Changing a minibinder against a bacterial RapZ domain

The target is a bacterial RapZ C-terminal domain-containing protein. Its binding site combines a helical face, an exposed strand edge and neighbouring loops. Nothing here was measured: all structures and effects on binding are computed predictions.

Target sequence: MAPSPVPDQNAMPETKSLTPATLQINILSFGHKHEPPGKTDLLFDVRFLPNPYYVPELKEKTGLDEAVATHALHHENGRQFLVHLFALLDFLLPEFARSGRNNLTIAVGCTGGQHRSVAVAEEIYRHLAKGKWQVQVVHRDIDR

Starting binder, 74 residues: DPETVERLVNLLKELVRLTFRILRERRGDDDDDPIIIIFMFDADDGPYFEVEEDDEDAEESLEAFLRRLRRRFR

Predicted structure:
């Protein structure tokens, strides 16, 4: 009788972890009317999106609120924009990881930094976090 | 390398064309903001693309940017 191999340890994966997780991705949302975002590797201006600031019931909210995100993004053209944006990032990020970088900053800007850029940055965060990327997001101007 | 660059070029073309379509279909009173499309790669000295909504040279500006991008990653 041949003994079955017994997996007798919860040892971590030894060498299968050739992952892009060594690249830290930092997503920054900001407002163009404030300070520049500093050193960034990718910058997306999203002022072409519908502006929630001019909708009275949305003006005092932020891109973290679903109603604001719906106005700016969750419509047919906005969803198409996100499809193309994610395809671009899914193409670019492995290339940056392969180049040996430790950090990469993706900046997203609108006018005030409270609505559109926050909503888009949150969508990028969710997309990349759902993948295997090590990612965090900072909304620099959300309270300004 | 050259095939990779052309895939990047095509992804950017599609993204820019969609943003212009969104701009054209966006109507109403909420256009006090300047409408600018900006992409930037390597903020220090990388290629960047900037054009305003009604710039009649927008397609020419995109092609110039794509030529610079191709040179950057050759």
């Amino acid at each position: 009788m041949a003994p079955s191999p017994v997996p007798d340890q919860n040892a971590m994966p030894e060498t299968k972890s050739l992952t892009p997780a060594t690249l830290q991705i930092n997503i920054l949302s900001f407002g163009h009317k404030h300070e520049p975002p500093g050193k960034t590797d990718l910058l997306f201006d999203v002022r072409f999106l519908p502006n929630p600031y001019y909708v009275p019931e949305l003006k005092e909210k932020t891109g973290l609120d679903e109603a604001v995100a719906t106005h700016a993004l969750h419509h047919e053209n906005g969803r198409q924009f996100l499809v193309h944006l994610f395809a671009l990032l899914d193409f670019l990020l492995p290339e940056f990881a392969r180049s040996g970088r430790n950090n990469l900053t993706i900046a997203v800007g609108c006018t005030g930094g409270q609505h559109r850029s926050v909503a888009v940055a949150e969508e990028i965060y969710r997309h990349l976090a759902k993948g295997k990327w090590q990612v965090q997001v900072v909304h620099r101007d959300i309270d300004r | 390398d050259p095939e990779t660059v052309e895939r990047l070029v095509n992804l950017l073309k599609e993204l820019v064309r969609l943003t212009f379509r969104i701009l054209r279909e966006r109507r109403g009173d909420d256009d006090d903001d300047p409408i600018i499309i900006i992409f930037m790669f390597d903020a220090d000295d990388g290629p960047y693309f900037e054009v305003e909504e009604d710039d009649e040279d927008a397609e020419e500006s995109l092609e110039a940017f794509l030529r610079r991008l191709r040179r950057r990653f050759r």

Three-letter names such as Phe91 denote target residues; binder residues are spelled out. The binder sets its first helix against Phe81, His84, Leu88 and Phe91, and pairs its first strand with Leu43 and Asp45. Each mutant is made from, and compared with, the best design so far, called the template.

Valine 16 to isoleucine changes a helix residue without steady target contact, and alanine 43 to proline a loop residue backbone-bonded to Thr40. Is this mutant a stronger or weaker predicted binder? Weaker, it seems, with no reliable placement on the target. Proline lacks an amide hydrogen and may disturb backbone pairing, though either change could be responsible.

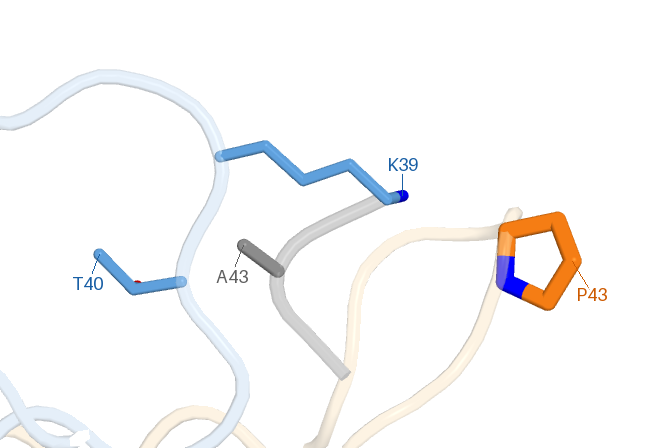
Alanine 43 to proline near Lys39 and Thr40, overlaid on the template's pose, with old side chains gray, new ones orange and target residues blue. Throughout, dashed lines are the polar contacts of just the one model drawn; only those that persist from model to model count as bonds in the text.

Threonine 4 to lysine, threonine 19 to alanine and isoleucine 36 to lysine replace residues touching, respectively, Phe91, the Phe48–Phe81 pair and Arg47. Would someone ordering this mutant expect better or worse binding? Better, by prediction, and it becomes the template. Lysine 4 keeps Phe91 and adds a salt bridge to Glu95, a plausible gain. Alanine 19 retains Phe48, while lysine 36 hydrogen-bonds to Asp45 through backbone.

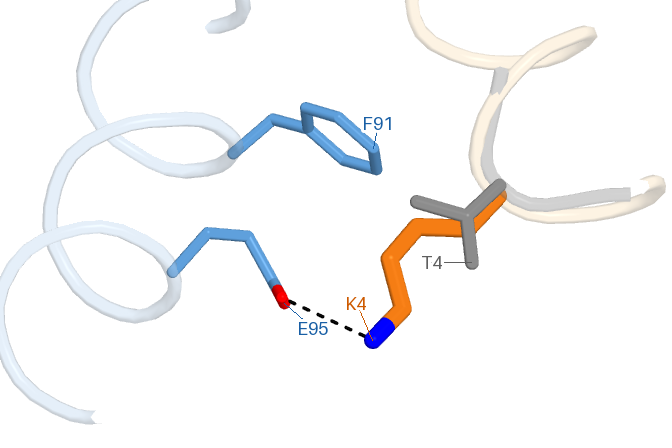
Threonine 4 to lysine, with Phe91 and Glu95.

Glutamate 14 lies against His84, and lysine 36 against Asp45. Which way does predicted binding move with glutamate 14 to glutamine and lysine 36 to alanine? Neither way, so the template stays. Glutamine hydrogen-bonds to His84, while alanine only grazes Asp45; the effects may be small or cancel.

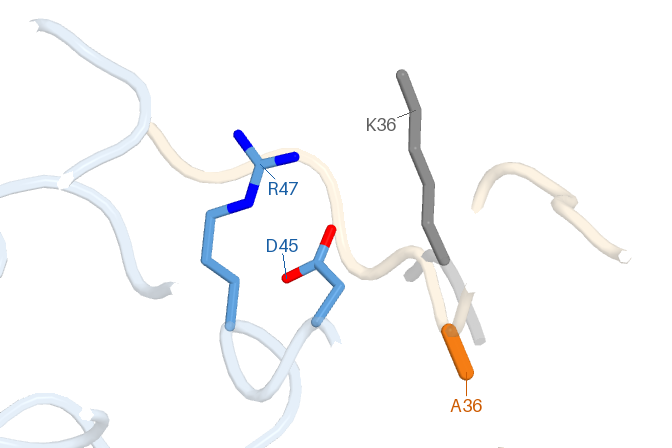
Lysine 36 to alanine, with Asp45 and Arg47.

Glutamate 14 to arginine and leucine 18 to phenylalanine alter contacts with His84 and with Gln80 and Phe81; isoleucine 38 to glycine removes a side chain resting on Leu43. Is the modelled candidate stronger or weaker? Stronger, and all three carry forward. Phenylalanine spans Gln80, Phe81 and His84, perhaps filling this aromatic patch better. Arginine keeps His84, and glycine pairs with Asp45's backbone.

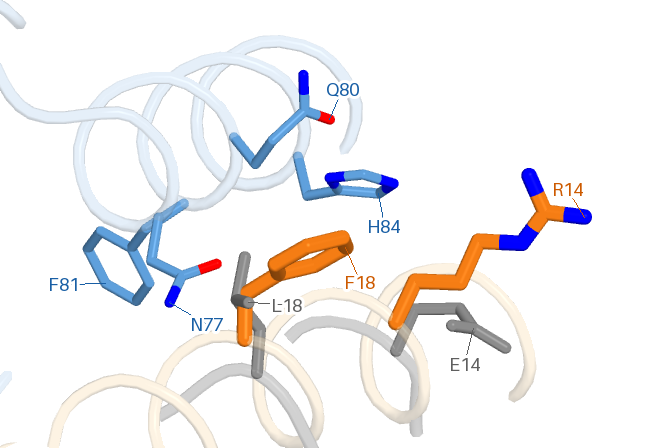
Leucine 18 to phenylalanine and glutamate 14 to arginine, with Asn77, Gln80, Phe81 and His84.

Leucine 8 touches Phe91 and Leu92, arginine 26 hydrogen-bonds to the backbone from Arg47 to Leu49, and glutamate 50 sits near Asp45. Should leucine 8 to lysine, arginine 26 to tyrosine and glutamate 50 to glutamine bind better or worse? Far worse, the prediction says, and no dependable pose emerges. Charge in a hydrophobic patch and loss of arginine's hydrogen bonds are both plausible causes.

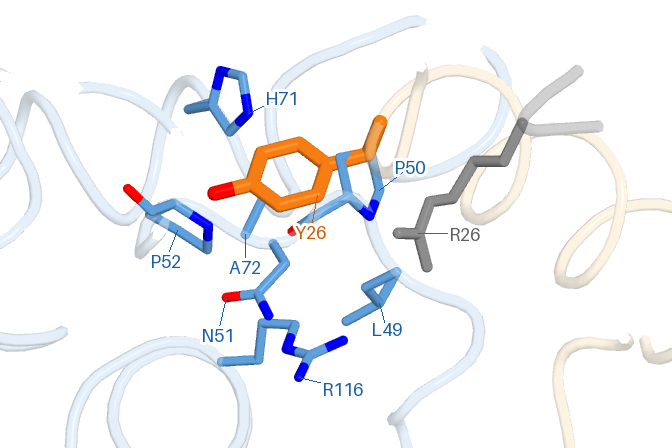
Arginine 26 to tyrosine, overlaid on the template's pose near Leu49, Pro50, Asn51 and Arg116.

Lysine 36 to isoleucine and glycine 38 to tyrosine change strand residues backbone-paired with Phe48 and Asp45, respectively. In which direction does computed binding go? Steeply downward. Tyrosine keeps its pairing and contacts Leu43, but isoleucine only brushes the target. The ring may displace the strand, since the starting binder accommodates isoleucine 36.

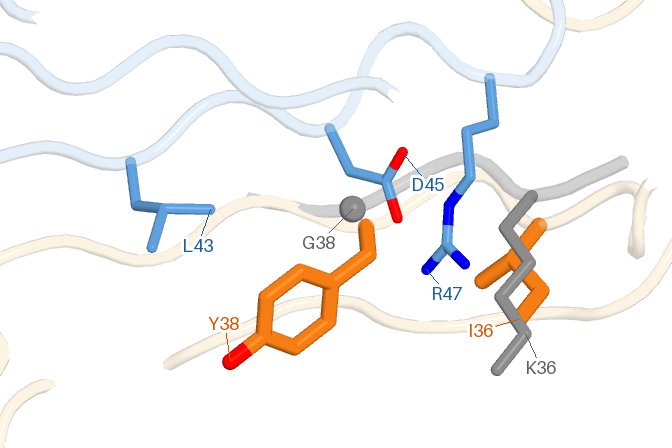
Glycine 38 to tyrosine and lysine 36 to isoleucine, with Leu43, Asp45 and Arg47.

Isoleucine 22 nestles among Phe48, Leu49, His75 and Asn77, and isoleucine 35 touches Phe48. Do isoleucine 22 to valine and isoleucine 35 to lysine make a stronger or weaker predicted binder? Stronger, giving a new template. Valine keeps the same neighbours, lysine 35 hardly reaches Arg47, and lysine 36 gains a backbone bond to Arg47. Less bulk may let the strand settle.

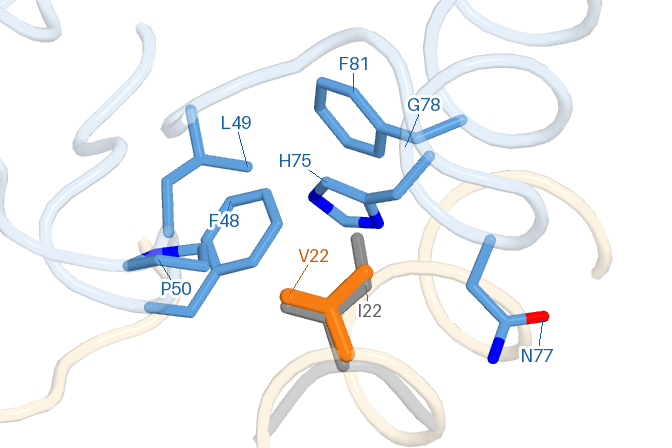
Isoleucine 22 to valine, with Phe48, Leu49, His75, Asn77 and Phe81.

Phenylalanine 18 to aspartate replaces the ring beside Phe81 and His84, arginine 26 to methionine the hydrogen-bond donor to Arg47 and Leu49, and aspartate 42 to lysine a backbone partner of Asp41. Is better or worse binding expected? Worse. Aspartate hydrogen-bonds to His84 and lysine keeps its pairing, but methionine only rests on Pro50 and His75. Losing both the ring and arginine's bonds probably outweighs the gains.

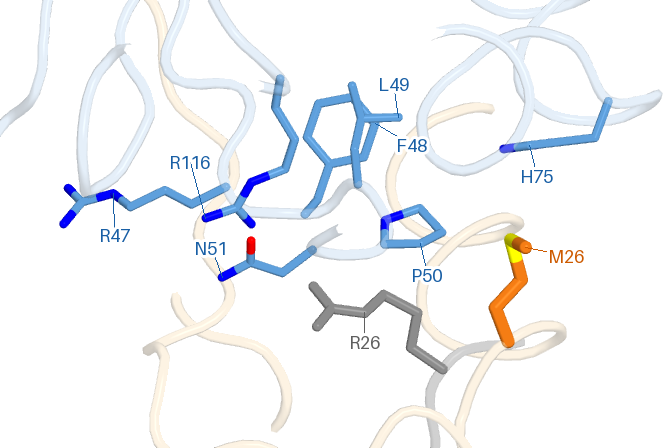
Arginine 26 to methionine, with Arg47, Leu49, Pro50, His75 and Arg116.

Glutamate 25 hydrogen-bonds to Asn77, proline 34 skims Arg47 and Thr111, and isoleucine 37 touches Phe48. Where do glutamate 25 to glutamine, proline 34 to glutamate and isoleucine 37 to alanine take predicted binding? It stays about level, and none is kept. Glutamine and alanine preserve their partners, which may explain the tolerance; glutamate 34's salt bridge to Arg47 brings no evident net benefit.

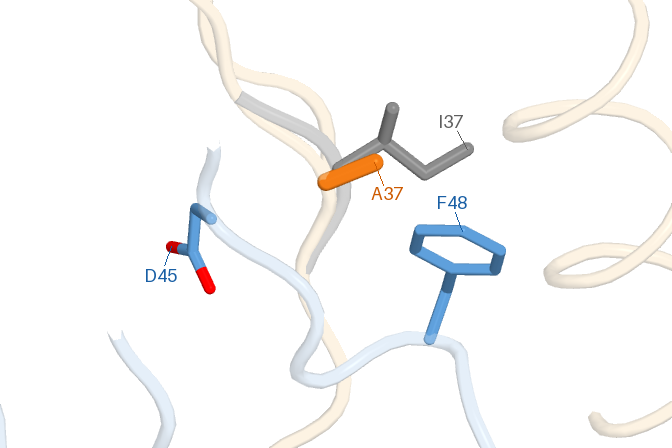
Isoleucine 37 to alanine, with Asp45 and Phe48.

Aspartate 33 to serine alters a partner of Asn51, Tyr54, Thr111 and Arg116; phenylalanine 39 to tyrosine and aspartate 42 to glutamine alter contacts with Phe44 and Asp41. Is the candidate predicted to be stronger or weaker? Weaker. Tyrosine and glutamine retain their partners, but serine holds nothing steadily, suggesting that the lost hydrogen bonds and Arg116 salt bridge matter.

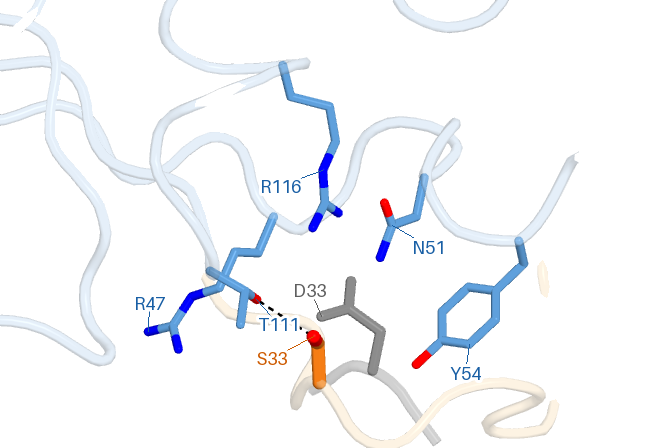
Aspartate 33 to serine, with Asn51, Tyr54, Thr111 and Arg116.

Arginine 21 touches Asn77, glycine 38 pairs with Asp45, and glutamate 50 lies near that same aspartate. Would arginine 21 to glycine, glycine 38 to alanine and glutamate 50 to proline bind better or worse in the model? Much worse. Glycine 21 and alanine 38 still reach their partners, but lysine 36 loses its backbone pairing. Glycine within a helix and proline within the second strand may destabilize the fold.

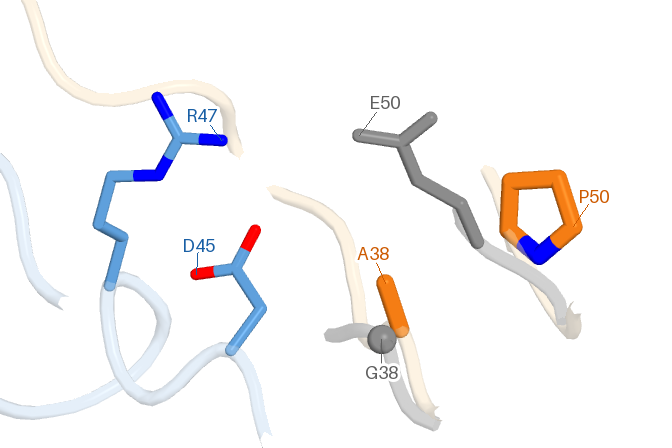
Glycine 38 to alanine and glutamate 50 to proline, with Asp45 and Arg47.

Leucine 11 contacts Ala87, Leu88 and Phe91; leucine 15 contacts Phe81, His84 and Leu85; alanine 43 pairs with Thr40. Which way does predicted binding shift with leucine 11 to phenylalanine, leucine 15 to arginine and alanine 43 to valine? Sharply downward, leaving no trustworthy pose. Burying arginine in this greasy surface is a likely cost, though the added bulk elsewhere may contribute.

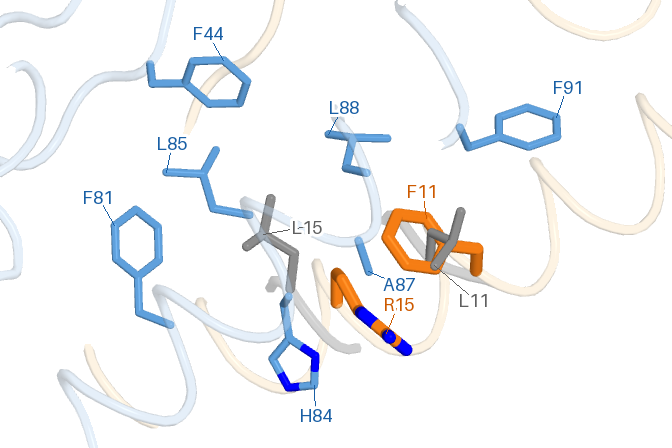
Leucine 15 to arginine and leucine 11 to phenylalanine, overlaid on the template's pose near Phe81, His84, Leu88 and Phe91.

Lysine 36 to tryptophan changes the backbone partner of Arg47 and Phe48, and isoleucine 37 to glutamate a hydrophobic neighbour of Phe48. Is this a stronger or weaker modelled binder? Far weaker. Both newcomers hydrogen-bond to Asp45, suggesting a shifted strand. Glutamate forms a salt bridge with Arg47 but also brings its charge close to Asp45.

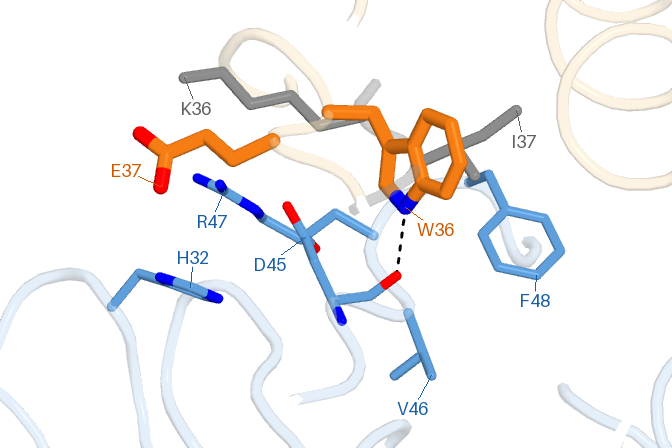
Lysine 36 to tryptophan and isoleucine 37 to glutamate, with Asp45, Arg47 and Phe48.

Proline 34 lightly touches Arg47 and Thr111, methionine 40 pairs with and rests on Leu43, and phenylalanine 41 contacts Leu42 and Leu92. Should proline 34 to isoleucine, methionine 40 to lysine and phenylalanine 41 to leucine improve or worsen predicted binding? They improve it, and this becomes the template. Isoleucine leans on Arg47, lysine keeps only the backbone bond, and leucine only Leu42. These contacts do not clearly explain the gain.

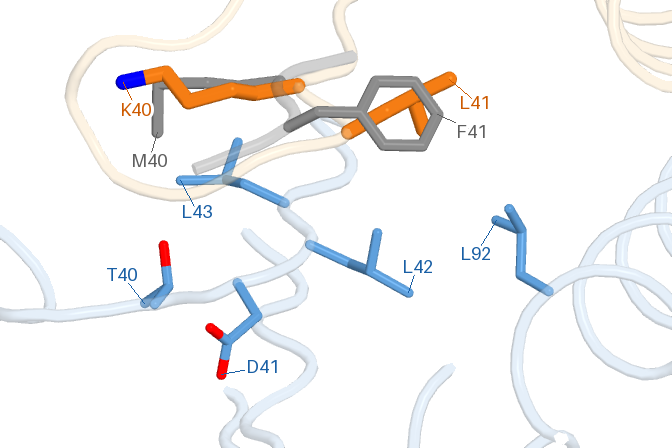
Phenylalanine 41 to leucine and methionine 40 to lysine, with Leu42, Leu43 and Leu92.

Lysine 4 to histidine replaces Glu95's salt-bridge partner, alanine 19 to phenylalanine enlarges a contact with Phe48 and Phe81, and phenylalanine 39 to leucine shrinks one with Phe44. What direction does computed binding take? Far downward. All keep their main neighbours, but histidine offers Glu95 a hydrogen bond in place of the salt bridge. The ring at 19 may also wedge the helix away, as leucine 15 loses Leu85.

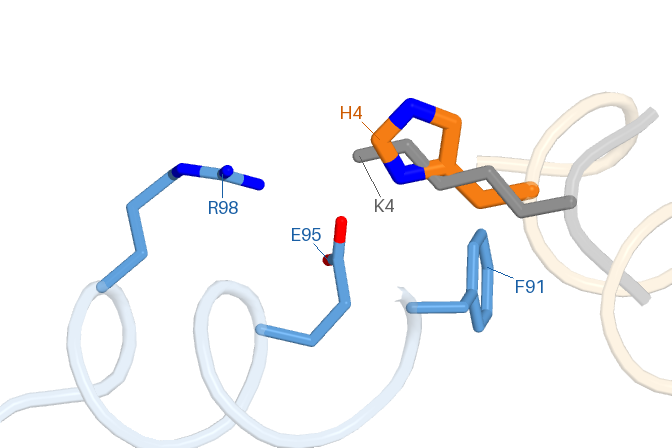
Lysine 4 to histidine, with Phe91, Glu95 and Arg98.

Aspartate 31 touches Tyr54, aspartate 33 engages Asn51, Tyr54 and Arg116, and phenylalanine 39 meets Phe44. Do aspartate 31 to threonine, aspartate 33 to tyrosine and phenylalanine 39 to tyrosine yield a stronger or weaker predicted candidate? Much weaker. Both loop positions lose steady contact, although aspartate 32 takes over Arg116. Aspartate 33 again looks important, but both mutants replacing it also carry tyrosine 39, which stays on Phe44 and could share the blame.

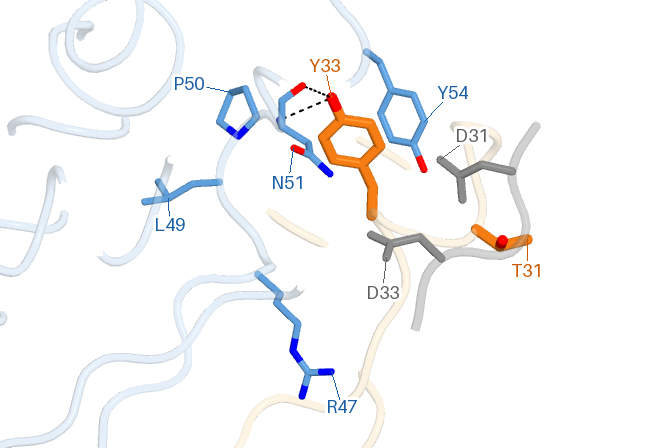
Aspartate 33 to tyrosine and aspartate 31 to threonine near Asn51 and Tyr54, with the old binder overlaid on the new pose.

Glutamate 25 to aspartate shortens Asn77's hydrogen-bond partner, and leucine 41 to methionine alters a contact with Leu42. Is expected binding better or worse? Neither; the template stands. Aspartate keeps the bond and methionine adds Leu92, so both positions seem to tolerate similar chemistry.

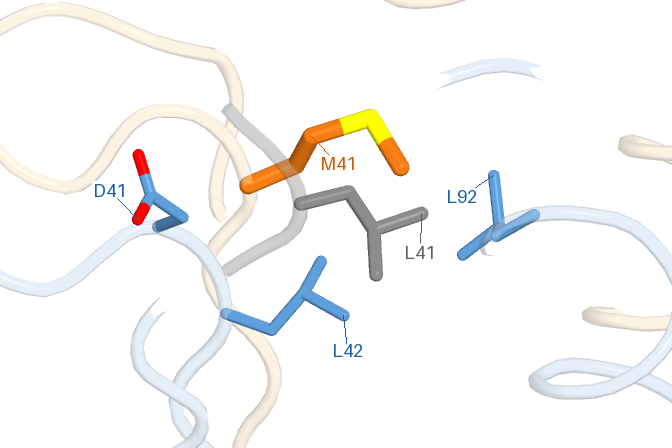
Leucine 41 to methionine, with Asp41, Leu42 and Leu92.

The best design is therefore the template that gained isoleucine 34, lysine 40 and leucine 41. It has a confidently modelled interface and is predicted to bind far better than the starting binder.

Final sequence: DPEKVERLVNLLKRLVRFAFRVLRERRGDDDDDIKKIGFKLDADDGPYFEVEEDDEDAEESLEAFLRRLRRRFR

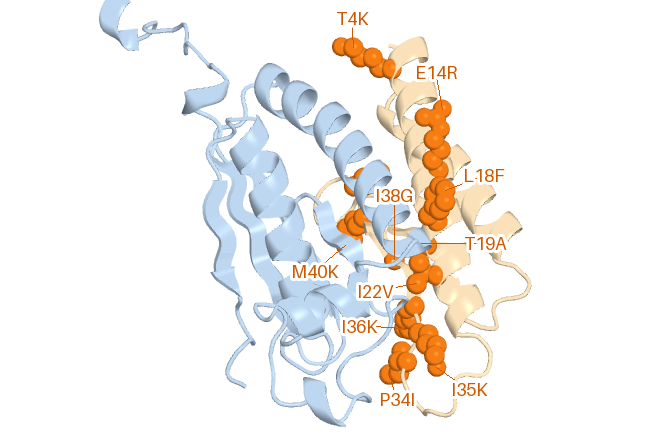
The final complex, target pale blue and binder pale orange, with side chains that differ from the start as orange spheres.

Because the changes come in groups, individual preferences remain inferences. On the helix, the predictions favor leucines at 8, 11 and 15 against the hydrophobic face from Phe81 to Leu92, phenylalanine at 18, and compact side chains at 19 and 22 beside Phe48. Around these, they favor lysine 4 for Glu95, arginine 26 for the backbone of Arg47 and Leu49, and aspartate 33 for Asn51 and Arg116. The strand does best with intact backbone pairing, glycine at 38, phenylalanine at 39 and nonpolar residues at 37 and 41. The predictions argue against charge in the hydrophobic patches, large rings at 19, 36 or 38, and proline at 43 or 50.